# Designing a minibinder against a ribose-phosphate pyrophosphokinase-like domain

A protein surface that mixes oily side chains with charged ones poses a chemical problem. Covering the oily parts releases water, but covering a charge is costly unless something replaces the water around it. Our target, a ribose-phosphate pyrophosphokinase-like domain-containing protein from Actinomycetes, presented such a mixture to a helical binder of 65 residues. All the structures and binding outcomes described here came from computation, and none was measured.

Target sequence: MITLQINGVPVRLNWTTFPDTARGASISGALPTNPVDATIFARPDFKKGVNEMLFDIGMVVNILRNINNRIYIKLLMPYIPYARQDRNMVGHDAFTLKVFAAMLNSYNLDSVVVVDPHSDVSTGLINNVKIITQADVIGTNPIAEVL

Starting binder: SFLNWFRSWSPQGKQFLIDSVEDQVEILLDELDYEEKRGNEKGKKRVAKRIRELLALIIILMANQ

Co-folded model of the target and the binder:
């Protein structure tokens, strides 16, 4: 599921899925005056899979850069796909988190917000990332100490 | 601090983060069942620990809306 704000104002996205399962995206309605700032809110549709989210983000980035090629883009993507494949690959296994991060980085996002309760690995893989970790909050929550 | 930054978010942004962490817990509950069915005790312990940590995060986020 992807939602969009431009200059802090919600903007409606229209999605199309064609018979071959290819996807299209567009903005409907009027844009805010002087678009300079965008926030993309992204979480996966787990029935469709995490890879579709990555491609959908790219389509929204394409639309935004066509509106203003210098628009500031923040991505709020709290769920990191493939986080359990962060290292320790065995044999000829793919390092899928690195592949995902490389594709995301190709969008040249100005800021990315993620939640990673156990790992700093995404800090080294995702450009311009802010990671919300369990350590950020553990010292103020006795429940976390019991669990 | 993270919590000060989070408190400054819009109500929609705060709820979006909470909903996303809840979605991750739902996926991890399915992974826990999978690890249990195949008898992977190390995997089961790892997934259970992640679930507890995300539940604690949800409680903290809800308390700071």
């Amino acid at each position: 599921m992807i939602t969009l704000q431009i200059n802090g104002v919600p903007v409606r996205l229209n999605w199309t899925t064609f018979p071959d399962t290819a996807r299209g995206a567009s903005i409907s309605g009027a844009l805010p005056t002087n678009p300079v700032d965008a926030t993309i809110f992204a979480r996966p549709d787990f029935k469709k899979g995490v890879n579709e989210m990555l491609f959908d983000i790219g389509m929204v980035v394409n639309i935004l850069r066509n509106i203003n090629n210098r628009i500031y883009i923040k991505l709020l993507m709290p769920y990191i796909p493939y986080a359990r494949q962060d290292r320790n690959m065995v044999g000829h296994d793919a390092f899928t988190l690195k592949v995902f991060a490389a594709m995301l980085n190709s969008y040249n996002l100005d800021s990315v917000v993620v939640v990673d309760p156990h790992s700093d690995v995404s800090t080294g893989l995702i450009n311009n990332v802010k990671i919300i970790t369990q350590a950020d909050v553990i010292g103020t929550n006795p429940i976390a100490e019991v669990l | 601090s993270f919590l000060n930054w989070f408190r400054s978010w819009s109500p929609q942004g705060k709820q979006f983060l909470i909903d996303s962490v809840e979605d991750q817990v739902e996926i991890l509950l399915d992974e826990l069942d999978y690890e249990e069915k195949r008898g992977n005790e190390k995997g089961k312990k790892r997934v259970a620990k992640r679930i507890r940590e995300l539940l604690a995060l949800i409680i903290i986020l809800m308390a700071n809306q």

A script chose each round's substitutions and applied them to the working design, the best binder so far. Substituted positions always belong to the binder. At the outset, the binder could not be placed reliably on the target.

## Round 1: tyrosine in place of Gln24, methionine in place of Leu57, valine in place of Ile60

Predicted binding was far stronger, and this became the working design. A defined pose emerged, with Tyr24 on helix 2 lying against the target's Pro78 and Tyr79. On helix 3, Met57 reached the target's Val115, Pro117, Gln134, Val137 and Ile138, while Val60 also met Val137. An aromatic ring and a flexible nonpolar chain plausibly suited these largely oily surfaces, though no substitution could be credited alone.

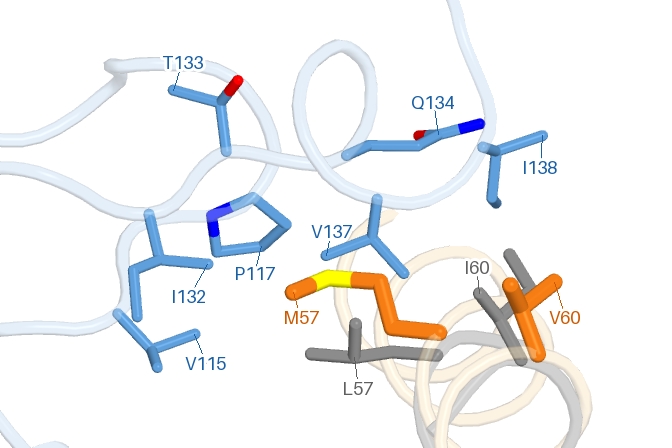
Methionine in place of Leu57 and valine in place of Ile60 near target Val115, Pro117 and Val137, with old side chains gray, new ones orange and target residues blue. Each close-up shows one of several predicted models, with close polar atoms joined by dashes; the discussion ignores those that don't recur across predictions.

## Round 2: alanine in place of Asp19, glutamine in place of Ser20, glycine in place of Asp23, threonine in place of Val60

This set was predicted to impair binding severely and was discarded. No reliable pose survived. Both aspartates had formed salt bridges with the target's Arg43, while Ser20 had rested on its Pro78 and Val60 on its Val137. Removing both partners of the arginine was a likely cause, although a hydroxyl at the nonpolar position 60 could have contributed.

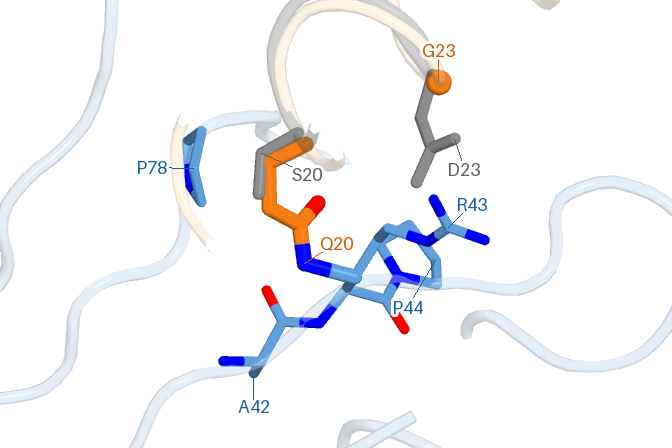
Glutamine in place of Ser20 and glycine in place of Asp23, with target Arg43 and Pro78.

## Round 3: valine in place of Tyr24, arginine in place of Glu31, tyrosine in place of Arg46

The variant ranked far lower, leaving the working design unchanged. Val24 kept the target's Tyr79 but lost Pro78. Glu31 had paired with the target's Arg84, so arginine there turned attraction into probable repulsion. Tyr46 gained a hydrogen bond to the target's His118, while elsewhere the binder's Arg50 lost its salt bridge to Asp120.

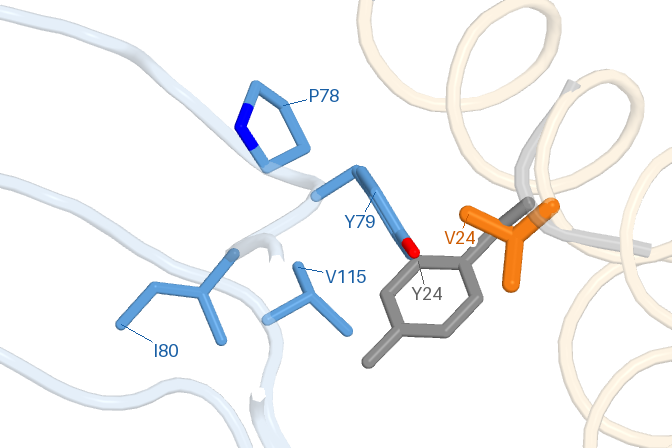
Valine in place of Tyr24, with target Pro78 and Tyr79.

## Round 4: alanine in place of Leu17, valine in place of Ile27, glycine in place of Ala56, alanine in place of Leu61

The predicted effect was strongly negative, and none was kept. The binder again lacked a dependable pose. Leu17 had covered the target's Pro78 and Ile132, Ile27 its Phe46 and Tyr79, and Leu61 its Val137. Shortening all three probably removed too much nonpolar surface, and glycine may have loosened helix 3.

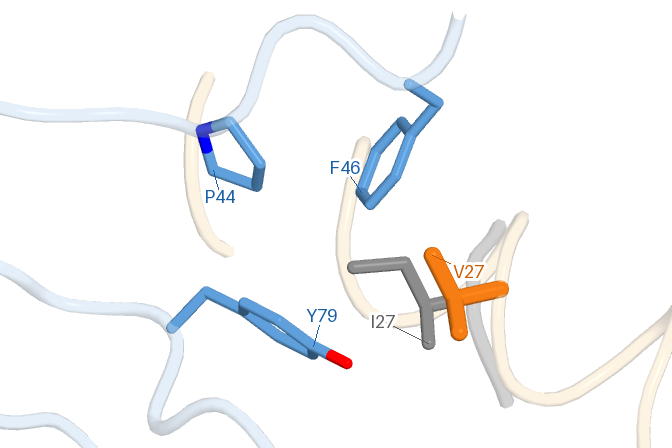
Valine in place of Ile27, with target Phe46 and Tyr79.

## Round 5: phenylalanine in place of Trp9, asparagine in place of Gly13, phenylalanine in place of Leu17, glutamate in place of Lys49

Together these were predicted to improve binding, and all four were carried forward. The pose shifted. Phe9, in a loop, added the target's Phe41 to the existing Leu76 contact. Where glycine had only grazed Phe41, Asn13 packed against it and hydrogen-bonded to the target's Thr3 and Gln5, a natural job for an amide.

Phe17 traded the target's Ile132 for Leu76 and Val115 while retaining Pro78, and Glu49 made no lasting contact. The binder's Trp5 also settled against the target's Thr39, Lys74 and Leu76, so the gain may have been widely shared.

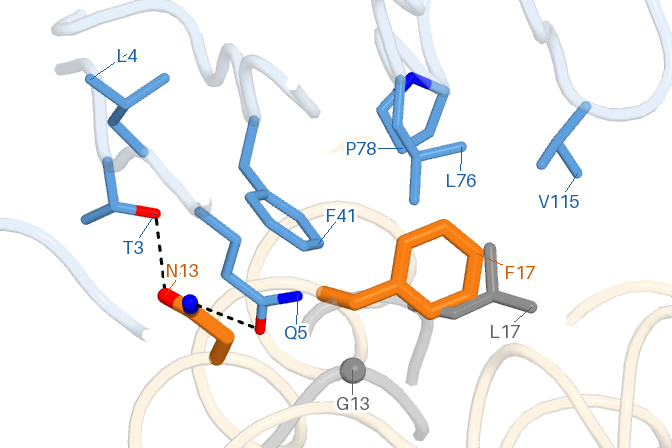
Phenylalanine in place of Leu17 and asparagine in place of Gly13, with target Thr3, Gln5, Phe41 and Leu76.

## Round 6: aspartate in place of Phe2, asparagine in place of Arg7, leucine in place of Glu53

Predicted binding was weaker, so these were dropped. Phe2 had lain on the target's Ile132 and Val137, whereas aspartate only brushed Thr140, and the binder's Trp5 left its new partners. Losing the ring may have unseated helix 1, outweighing any relief from removing Glu53's charge near the target's Asp116. Position 7 made no persistent contact either way.

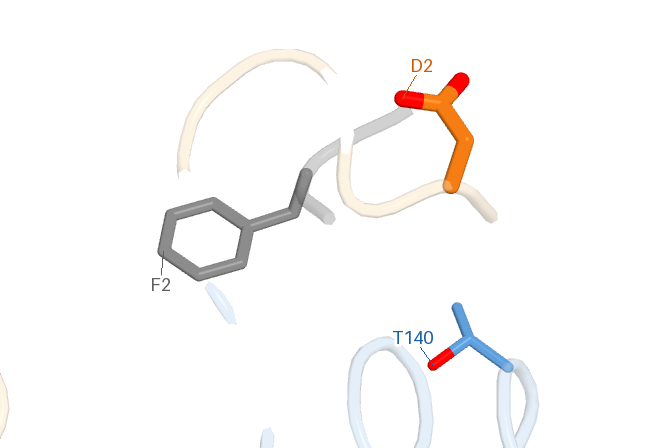
Aspartate in place of Phe2 near target Thr140, with the old binder laid onto the new pose.

## Round 7: leucine in place of Phe16, methionine in place of Tyr34

The pair was predicted to be tolerated, ranking about level, and the working design stayed. Leu16 retained the target's Met1, Thr3, Phe41 and Arg43, giving up Ile2 and Ala42. Met34 lay against the target's Arg84 as tyrosine had. Sizeable nonpolar side chains apparently sufficed at both positions.

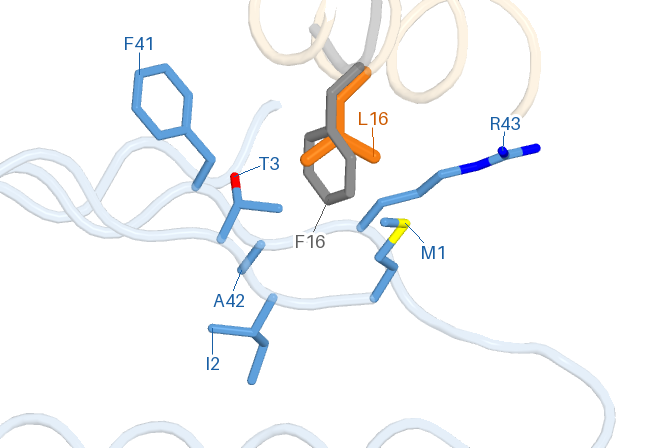
Leucine in place of Phe16, with target Met1, Thr3, Phe41 and Arg43.

## Round 8: glycine in place of Ser8, glutamine in place of Asp19, glutamate in place of Asp23, valine in place of Tyr24

This combination ranked lower and was set aside. Gln19 exchanged a salt bridge with the target's Arg43 for a hydrogen bond, while Glu23 preserved its own bridge. Val24 touched the target's Pro78 and Tyr79 but lacked the hydroxyl that could bond to the Asp116 backbone. Either polar loss could have mattered, and position 8 remained marginal to the interface.

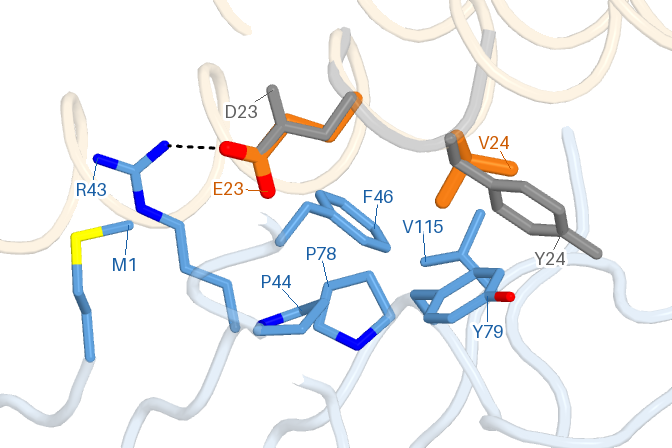
Valine in place of Tyr24 and glutamate in place of Asp23, with target Arg43, Phe46 and Tyr79.

## Round 9: leucine in place of Phe16, asparagine in place of Asp23, aspartate in place of Leu61

These were predicted to be highly damaging and were rejected. No trustworthy pose remained. Since Leu16 had been tolerated in round 7, suspicion fell on the other two. Asn23 removed a charge that had paired with the target's Arg43, and Asp61 introduced one where leucine had covered the target's oily Val137.

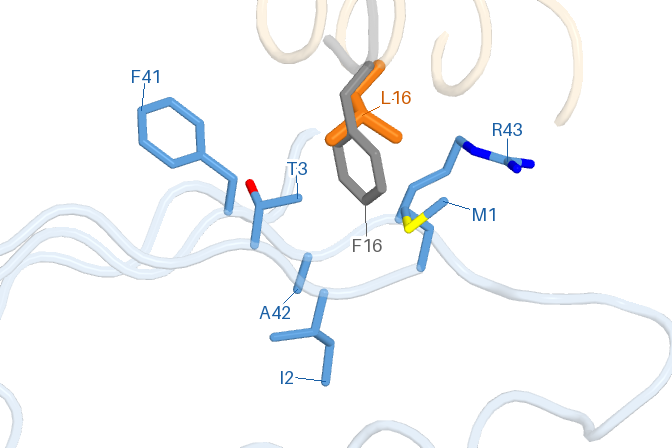
Leucine in place of Phe16, with target Met1, Phe41 and Arg43.

## Round 10: tyrosine in place of Phe17, phenylalanine in place of Asp19, proline in place of Asp23, tyrosine in place of Glu53

Predicted binding fell sharply, and the working design stood. Both salt bridges to the target's Arg43 disappeared, and proline probably strained helix 2. In the shifted pose, Tyr17 lost the target's Leu76, Tyr53 still touched Gln134, and the binder's Ser10 lost its backbone hydrogen bond to Gln5. New backbone contacts made by Tyr24 evidently did not compensate.

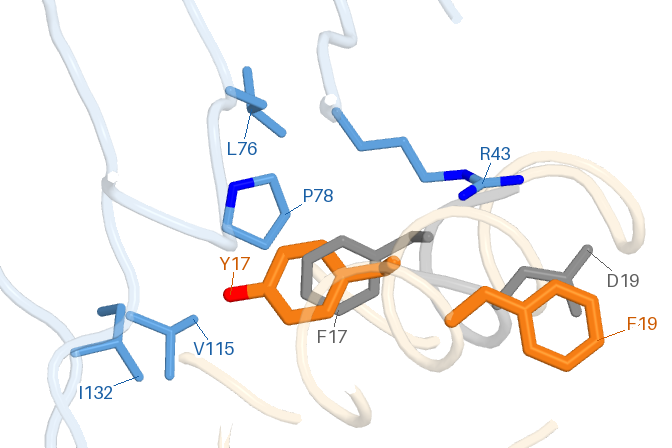
Tyrosine in place of Phe17 and phenylalanine in place of Asp19, with target Arg43, Leu76 and Pro78.

## Round 11: histidine in place of Ser1, lysine in place of Ser10, asparagine in place of Glu53

The predicted effect was negative, and the set was not retained. Ser10 had fitted against the target's Pro10 and offered a backbone hydrogen bond to Gln5. Lysine did neither, perhaps being too long for this loop's close approach. Asn53 added contact with the target's Pro117, while position 1 stayed unengaged.

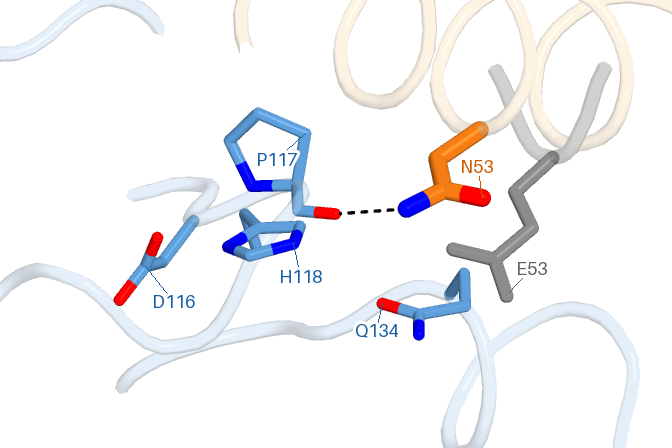
Asparagine in place of Glu53, with target Asp116, Pro117 and Gln134.

## Round 12: aspartate in place of Phe16, glutamate in place of Asp19

The pair was predicted to impair binding and went no further. Glu19 preserved the salt bridge to the target's Arg43. Asp16 touched only that arginine, abandoning the surface around Met1 and Phe41, and the binder's Ser10 contacts also vanished. Set beside the tolerated leucine, this suggested that position 16 needed nonpolar bulk.

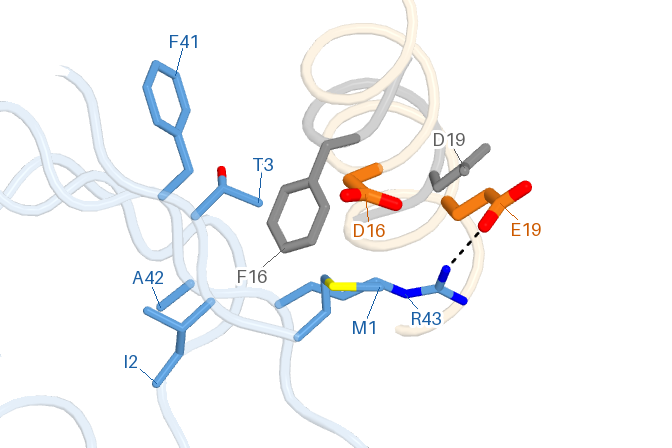
Aspartate in place of Phe16 and glutamate in place of Asp19, with target Met1, Phe41 and Arg43.

## Round 13: glycine in place of Ser20, lysine in place of Glu22, alanine in place of Arg50

These were predicted to be advantageous and entered the working design. Arg50 had hydrogen-bonded to the target's His118 and Asp116 backbone. Ala50 instead lay against Pro117 and His118, bonding to the histidine through its own backbone, as the binder's Arg46 now did too. The small side chain may have let helix 3 fit this target loop more closely. Gly20 only skimmed the target's Arg43 and Pro78, and Lys22 found no steady partner.

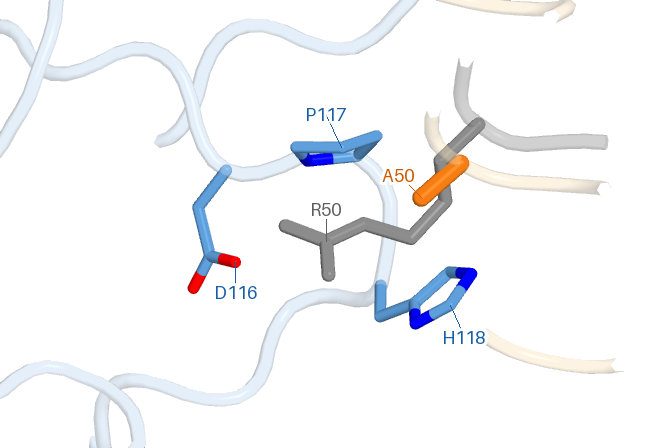
Alanine in place of Arg50, with target Asp116, Pro117 and His118.

## Round 14: valine in place of Phe17, leucine in place of Val21

Predicted binding was stronger, and both were adopted. Phe17 had spanned the target's Leu76, Pro78 and Val115, while Val21 scarcely reached Pro78. Now Leu21 covered Pro78 and Val115, and Val17 met the target's Phe41. These positions lie a helical turn apart, so shrinking one while enlarging the other probably distributed their bulk better.

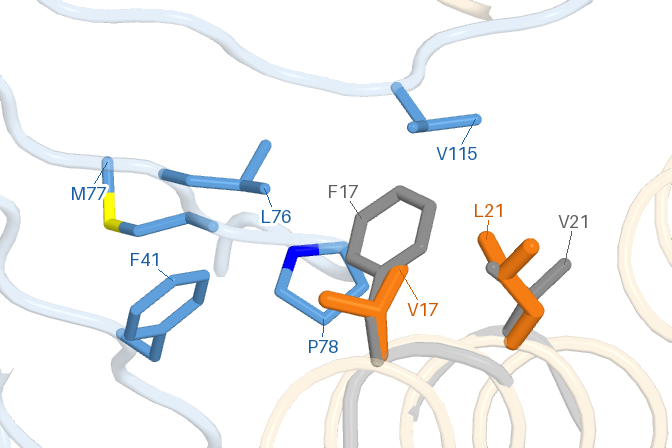
Valine in place of Phe17 and leucine in place of Val21, with target Phe41, Pro78 and Val115.

## Round 15: glutamine in place of Glu35, tyrosine in place of Leu54, lysine in place of Met57

The variant ranked lower and was discarded. Tyr54 kept the target's Pro117 and gained a hydrogen bond to the Val115 backbone, while Lys57 gained one to Gln134. However, lysine brought charge beside the target's Val115 and Val137, and the binder's Arg46 lost His118, which may have outweighed those bonds. Gln35 gave up only a faint contact with the target's Arg84.

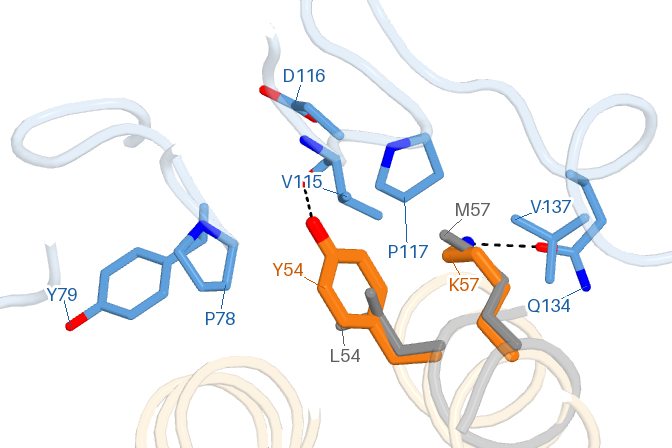
Lysine in place of Met57 and tyrosine in place of Leu54, with target Val115, Pro117, Gln134 and Val137.

## Round 16: alanine in place of Phe2, histidine in place of Glu31, leucine in place of Ala56

Predicted binding was much weaker, so none advanced. Phe2 had by now covered the target's Leu76, Val113, Ile132 and Val137, of which alanine reached only Ile132. His31 forfeited the salt bridge to the target's Arg84. Both losses echoed earlier rounds, and Leu56's packing against the target's Ile138 apparently could not offset them.

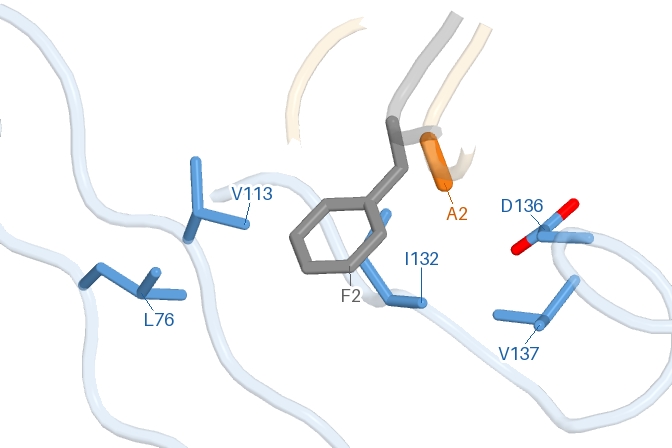
Alanine in place of Phe2, with target Leu76, Val113, Ile132 and Val137.

## Round 17: phenylalanine in place of Leu3, alanine in place of Val47, arginine in place of Ala56

The predicted effect was neutral, and the working design was kept. Phe3, like leucine, only grazed the target's Asp136 and Val137. Ala47 lost slight contacts with the target's Arg84 and His118, while Arg56 leaned on Ile138. All three positions seemed peripheral enough to accept variation.

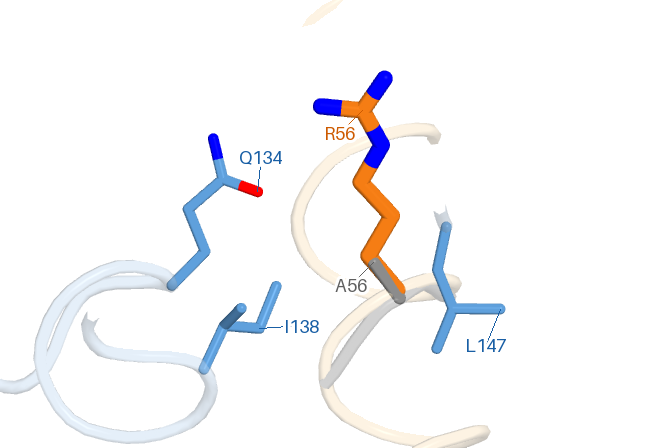
Arginine in place of Ala56, with target Gln134 and Ile138.

## What this target wants from a binder

The best design was the one from round 14, combining the substitutions of rounds 1, 5, 13 and 14. It ranked far above the start and had a confidently predicted interface.

Final binder: SFLNWFRSFSPQNKQFVIDGLKDYVEILLDELDYEEKRGNEKGKKRVAEAIRELLAMIIVLMANQ

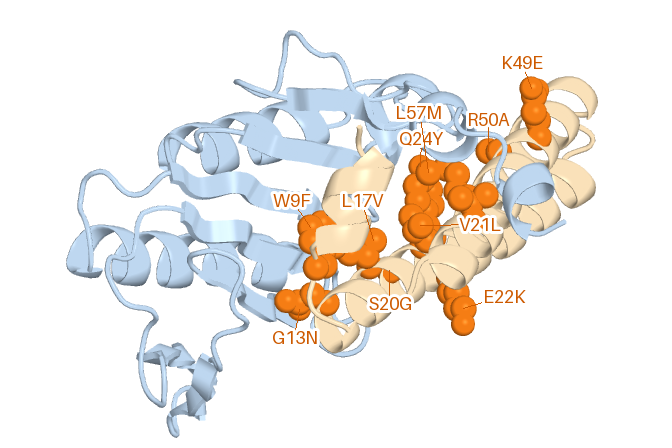
The whole final complex, with the target pale blue, the binder pale orange and side chains that differ from the start as orange spheres.

The predictions favored broad nonpolar coverage. The binder's Phe2, Trp5 and Phe9 gathered around the target's Leu76, and position 16 suited phenylalanine or leucine over Met1 and Phe41. Val17, Leu21, Tyr24 and Ile27 continued across the target's Phe41, Pro78, Tyr79 and Phe46. On helix 3, Leu54 covered the target's Pro117, with Met57, Val60 and Leu61 around Val137.

They also favored precisely placed polar groups: acids at binder positions 23 and 31 facing the target's Arg43 and Arg84, probably another at 19, and Asn13 bonding to Thr3 and Gln5. Small residues at binder positions 10 and 50 accompanied backbone hydrogen bonds to the target's Gln5 and His118.

Because substitutions came in groups, these individual preferences remained inferences. The predictions weighed against charge at binder positions 2, 16, 57 and 61, against removing the arginines' acidic partners, and against trimming nonpolar side chains unless a neighbor filled the space.